Scientist: The target is the CRISPR type III-B/RAMP module-associated protein Cmr5, from Pseudomonadota.

Target sequence: MTTQNLPTMDQERARFALARIEAISKKDAVIQAEVRRYINGLPALIHMNGLGQAMAFYRSKSKGDDKKETSHKLIYDILGLWLCGKDSKGRIFSSSNDLLAAITQSDMQHYMAAQNEAQAVLEWLKKFAVALLATEEAKHE

Starting nanobody: DVQLQASGGGSVQAGGSLRLSCVASQNFMDMVFVGWYRQVPGSQRERVALIFGGEKFYAGSVEGRFTISRDNAKNSIYLQMNNLKPEDSAVYYCRATSPKPYWGQGTQVTVSS

Folding the sequences together gives this model.
Amino acid sequence: MTTQNLPTMDQERARFALARIEAISKKDAVIQAEVRRYINGLPALIHMNGLGQAMAFYRSKSKGDDKKETSHKLIYDILGLWLCGKDSKGRIFSSSNDLLAAITQSDMQHYMAAQNEAQAVLEWLKKFAVALLATEEAKHE
Amino acid sequence: DVQLQASGGGSVQAGGSLRLSCVASQNFMDMVFVGWYRQVPGSQRERVALIFGGEKFYAGSVEGRFTISRDNAKNSIYLQMNNLKPEDSAVYYCRATSPKPYWGQGTQVTVSS
């Protein structure tokens, strides 16, 4: 066996999540703190309301250009990239680049798969957000 | 609070090797996020390598040349740096998170052409 370095699905999630959170860690500290807080709560929002309603909420908060709207857009776009992106290892949807559009066109099987996959990648996004993104207390460093 | 002590920096010619060490004052086994960052003056600190969730992650510019490792019995992490290039010159900082980030004081690496 010359190499056994084919990544598991969970390793692919971790690599994706690290890259996305590192990009956010270079942004303004207020955006970092908001993304950290929003990602921390998103798994529960999906659990309680489902992926569709959670993403509709995020989409509705992604309009405009203030920092709060930017933070929701960043998270919406991260999940869209993972679930819909042509080169994504977590791709569930091929019908649209836009996550909410893809969800509304999906059947039950793809919807459930996407919800489970969103939760799985959010585990890594949440872990890296806590480890790498500023809090209000940490933004003075 | 955790104190981190970084060491092993120095001057080396291009193509050379160095091994950085970072020793924690407390039990390192509870720290699931440990790593090395580097900074040149005027730039933000950037990730060089980290260990998180049992996985290792490297910056693309160092992959294949640098190896991160940890020794929980010695409360230490290491960075083996091979085939060093002038662009690797920087202050190298170790980092651990539990749950707040803790940083070492830094150790200078200078690679001459």
């Amino acid at each position: 066996m010359t190499t056994q370095n084919l990544p598991t699905m969970d390793q692919e999630r971790a690599r994706f999540a690290l890259a996305r959170i590192e990009a956010i860690s270079k942004k303004d500290a207020v955006i970092q703190a908001e993304v950290r807080r929003y990602i921390n709560g998103l798994p529960a929002l999906i659990h309680m309301n489902g992926l569709g309603q959670a993403m509709a909420f995020y989409r509705s908060k992604s309009k405009g250009d203030d920092k709060k709207e930017t933070s929701h857009k960043l998270i919406y776009d991260i999940l869209g990239l993972w679930l819909c992106g042509k080169d994504s290892k977590g791709r569930i949807f091929s019908s649209s680049n836009d996550l909410l559009a893809a969800i509304t066109q999906s059947d039950m099987q793809h919807y459930m798969a996407a919800q489970n996959e969103a939760q799985a990648v959010l585990e890594w996004l949440k872990k890296f957000a806590v480890a790498l993104l500023a809090t209000e207390e940490a933004k003075h460093e | 609070d955790v104190q981190l002590q970084a060491s092993g920096g120095g001057s080396v010619q291009a193509g050379g090797s160095l091994r950085l060490s970072c020793v924690a004052s407390q039990n390192f086994m509870d720290m699931v996020f440990v790593g090395w960052y580097r900074q040149v003056p005027g730039s933000q600190r950037e990730r060089v390598a980290l260990i998180f969730g049992g996985e290792k992650f490297y910056a693309g510019s160092v992959e294949g040349r640098f190896t991160i490792s940890r020794d929980n019995a010695k409360n230490s992490i290491y960075l083996q740096m091979n085939n060093l290039k002038p662009e690797d010159s920087a202050v190298y900082y170790c980092r651990a998170t539990s749950p707040k980030p803790y940083w070492g004081q830094g150790t200078q690496v200078t690679v001459s052409s």

Colleague: All structures and binding effects here are computed, not measured.

Scientist: Numbering sequentially along each chain, the first binder mutation is T to W at position 97, in CDR3. T97 grazes target A131. Any predicted binding benefit?

Colleague: None. It's a predicted liability, so the starting design remains the running best. The variant has no reliable pose, though the bulky indole may lack room here.

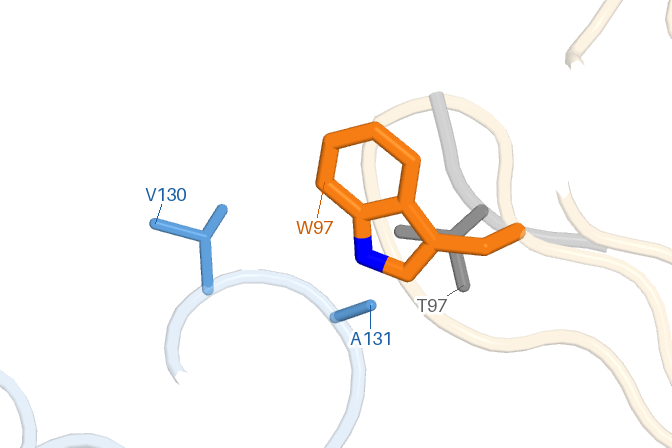
T to W at position 97, with the old side chain gray, the new one orange, and target V130 and A131 blue. Here and below, any dashes link polar atoms that lie close in one sampled model; the discussion ignores those that don't recur across predictions.

Scientist: In CDR1, binder F33 rests against target F128, A131 and L132. Explain whether F to L at position 33 gains or loses predicted affinity compared with the running best.

Colleague: It gains a great deal of predicted affinity and becomes the running best. L33 touches only target L132, but binder F52 now reaches target W124 and A131 as well as K127 and F128. The smaller leucine may let that neighbouring ring settle more fully.

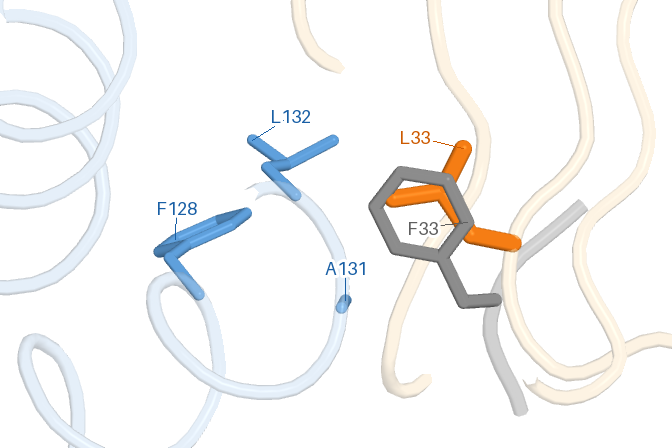
F to L at position 33, with target F128, A131 and L132.

Scientist: With L33 in place, binder T97 still skims target A131. Is modelled binding tighter or looser after T to V at position 97?

Colleague: Neither, really, so T97 stays. Valine makes the same glancing contact. It swaps a hydroxyl for a methyl at similar size, suggesting that the hydroxyl contributes little.

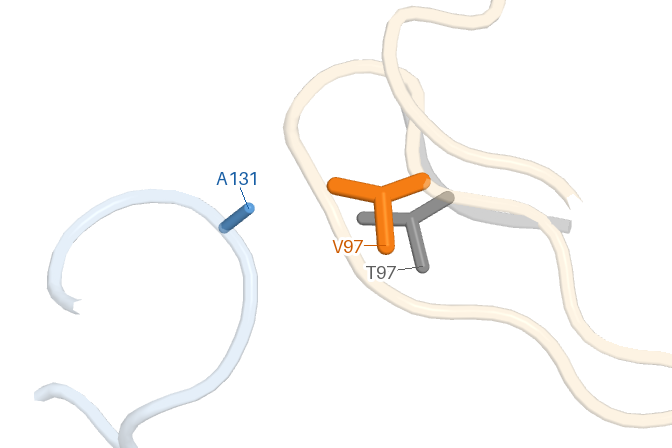
T to V at position 97, beside target A131.

Scientist: Binder F52, in CDR2, lies against target W124, K127, F128 and A131. Could you estimate whether F to W at position 52 strengthens, weakens or preserves binding?

Colleague: Weakens it greatly, by this estimate, and we keep F52. No dependable pose emerges. Tryptophan is also aromatic, but its larger ring system may not fit this patch.

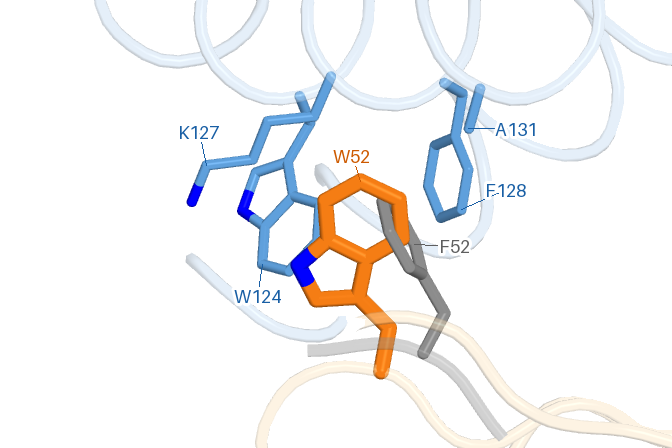
F to W at position 52, with target W124, K127, F128 and A131.

Scientist: Also in CDR2, binder F57 contacts target A14, R15, L18 and F128. Can you tell me whether F to L at position 57 loses or gains affinity relative to the running best?

Colleague: It loses a lot of predicted affinity, so F57 stays. Leucine retains target L18 and F128 but misses A14 and R15. The broad ring is probably needed to span this surface.

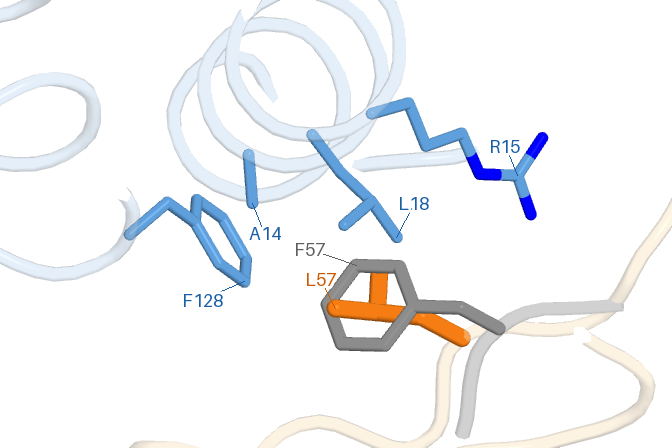
F to L at position 57, with target A14, R15, L18 and F128.

Scientist: Binder L50, in CDR2, leans on target L18. Any binding benefit from L to Y at position 50?

Colleague: None. It's predicted to be a major liability, and L50 remains. The variant can't be placed with confidence. A rigid phenol ring may crowd a space that suits leucine.

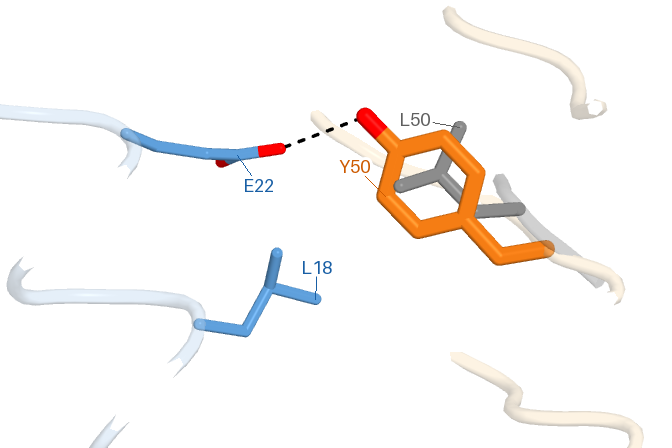
L to Y at position 50, with target L18 and E22.

Scientist: Back to binder F52, against target W124, K127, F128 and A131. Explain whether F to D at position 52 gains or loses affinity.

Colleague: Predicted affinity falls sharply, leaving the running best unchanged. There is no trustworthy pose. Aspartate could in principle pair with target K127, but a short, charged group probably can't replace a ring on this largely hydrophobic patch.

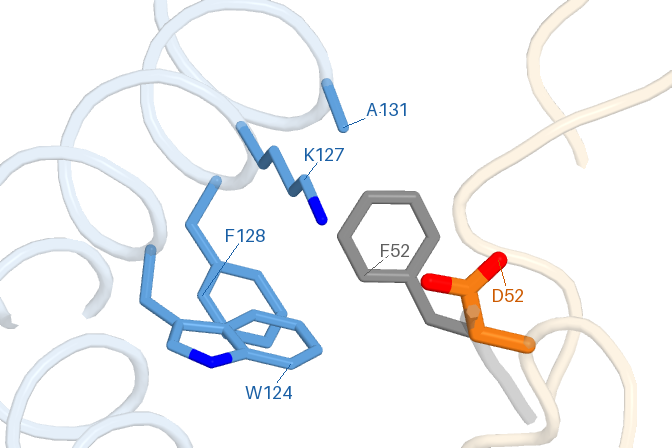
F to D at position 52, laid onto the earlier design's pose, with target W124, K127, F128 and A131.

Scientist: Binder L50, as before, sits against target L18. Tighter or looser binding after L to F at position 50?

Colleague: Much looser in the model, so L50 is retained. Again no reliable pose emerges. Phenylalanine lacks tyrosine's hydroxyl, so the ring itself is the likely problem.

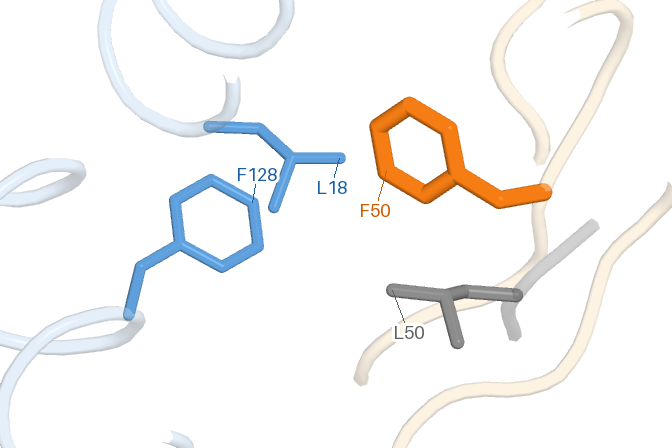
L to F at position 50, with target L18 and F128.

Scientist: In CDR2, binder G53 has no consistent contact with the target. Could you estimate whether G to E at position 53 strengthens, weakens or preserves binding?

Colleague: Strengthens it, by this estimate, so the running best now carries L33 and E53. The glutamate lies against target W124 and K127 and forms a salt bridge with that lysine. The gain likely comes from adding both packing and a complementary charge where glycine offers no side chain, while binder F52 keeps its contacts.

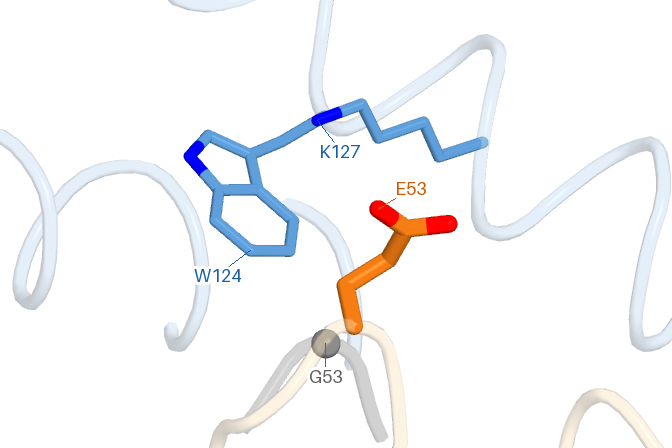
G to E at position 53, with target W124 and K127.

Scientist: With E53 present, binder L50 still touches target L18. Can you tell me whether L to F at position 50 now loses or gains affinity?

Colleague: It loses predicted affinity heavily, so L50 stays. F50 reaches target L18 and F128, but the pose shifts. Binder R47 loses its packing against target E22, and binder E53 against target W124 and K127. Accommodating the ring seems to cost contacts elsewhere.

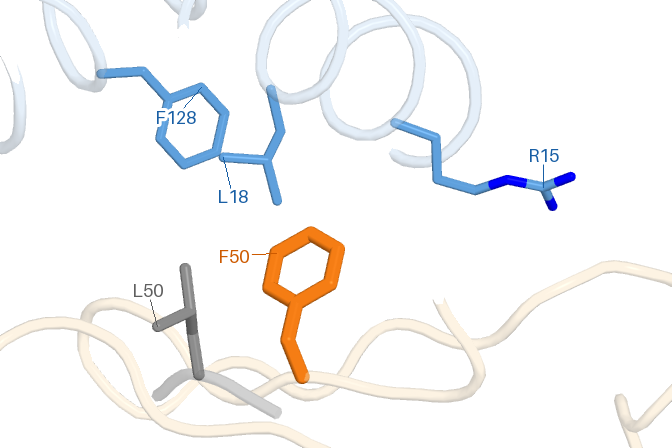
L to F at position 50, with target R15, L18 and F128.

Scientist: Binder F52 still covers target W124, K127, F128 and A131. Any binding benefit from F to I at position 52?

Colleague: None. It's a predicted liability, and F52 stays. Isoleucine keeps only target K127 and F128. Binder T97 now settles against target A131, but binder E53 loses target W124. Hydrophobicity alone apparently can't replace the ring's reach.

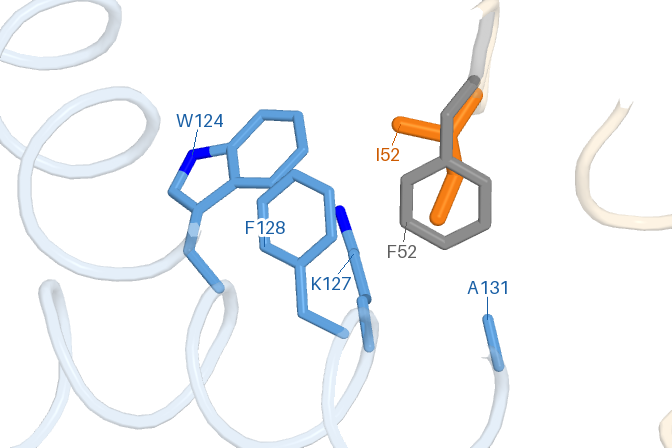
F to I at position 52, with target W124, K127, F128 and A131.

Scientist: Binder F28, in CDR1, makes no lasting target contact. Explain whether F to A at position 28 gains or loses affinity.

Colleague: Neither; predicted affinity is conserved, and F28 stays. Alanine doesn't engage the target either, which probably explains the tolerance.

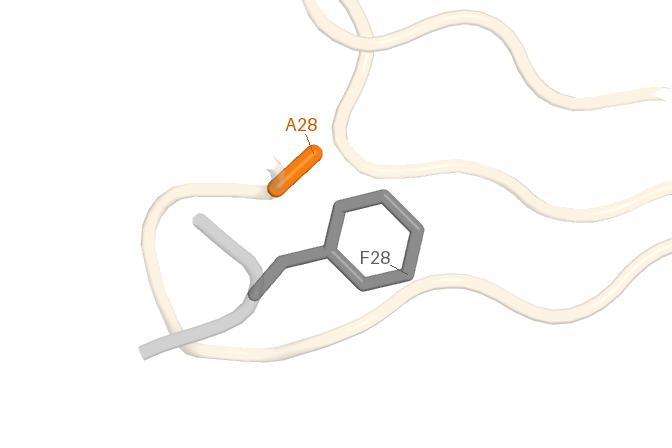
F to A at position 28, with no target residue close enough to draw.

Scientist: Binder L33 touches target L132. Tighter or looser binding after L to I at position 33?

Colleague: Much looser in the prediction, so we keep L33. Isoleucine touches both target A131 and L132, while binder E53 loses target W124. Branching nearer the backbone may disturb the fit, though the contacts don't fully explain so large a drop.

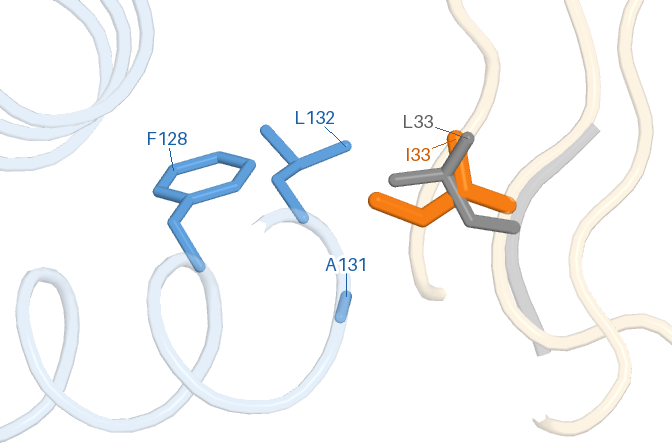
L to I at position 33, with target F128, A131 and L132.

Scientist: In CDR3, binder S98 has no regular partner on the target. Could you estimate whether S to R at position 98 strengthens, weakens or preserves binding?

Colleague: Preserves it, by this estimate, and S98 stays. Arginine finds no stable partner either, so its charge seems to add nothing.

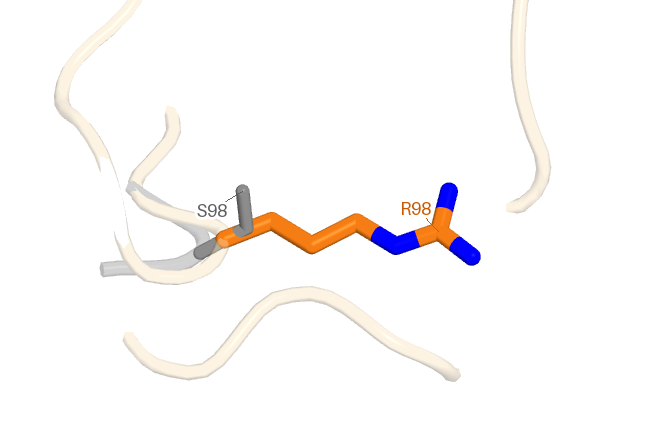
S to R at position 98, with no target residue close enough to draw.

Scientist: Binder F57 now rests on target A14, L18 and F128. Can you tell me whether F to N at position 57 loses or gains affinity?

Colleague: It loses a great deal of predicted affinity, so F57 remains. The pose is too uncertain to read, but a small polar amide probably covers these nonpolar residues poorly.

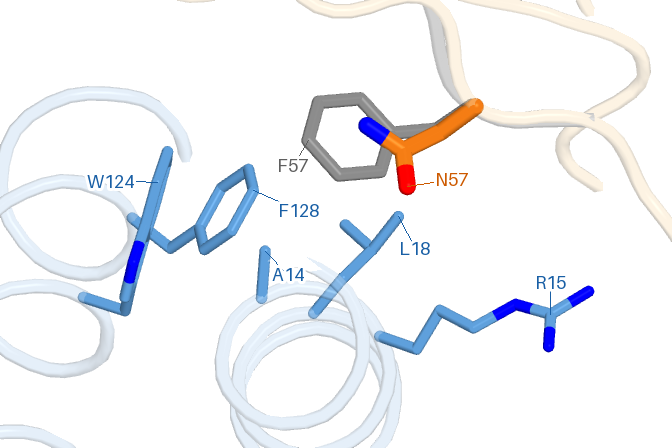
F to N at position 57, with target A14, R15, L18, W124 and F128.

Scientist: Which design is best overall?

Colleague: The one combining F to L at position 33 with G to E at position 53. It is predicted to bind far better than the start, with moderate confidence in its interface.

Final sequence: DVQLQASGGGSVQAGGSLRLSCVASQNFMDMVLVGWYRQVPGSQRERVALIFEGEKFYAGSVEGRFTISRDNAKNSIYLQMNNLKPEDSAVYYCRATSPKPYWGQGTQVTVSS

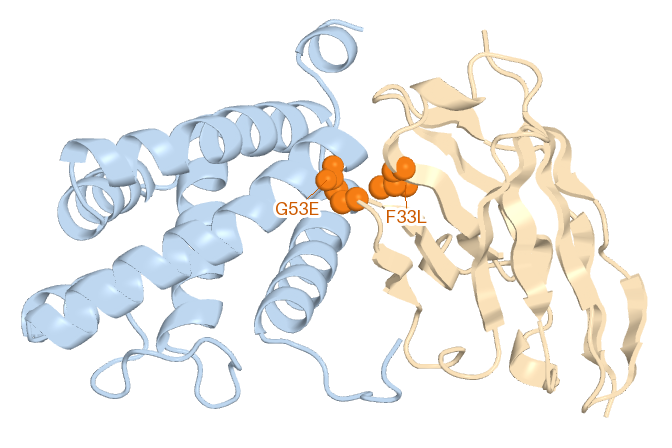
The final complex, with the target pale blue, the binder pale orange and the side chains that differ from the start as orange spheres.

Scientist: What does this target want from a binder?

Colleague: The predictions favor closely fitted hydrophobic side chains against its helices: binder F52 over target W124, K127, F128 and A131, binder F57 over target A14, L18 and F128, and binder leucines at 33 and 50 against target L132 and L18 respectively.

Around these, they favor complementary charges, notably binder E53 with target K127. Binder R47 and E63 also form salt bridges with target E22 and R15 respectively, and binder Q44 touches target K26, though no variant tests those framework residues.

They argue against aromatic rings at binder position 50, phenylalanine or isoleucine at 33, tryptophan at 52 or 97, and smaller or polar replacements at 52 and 57.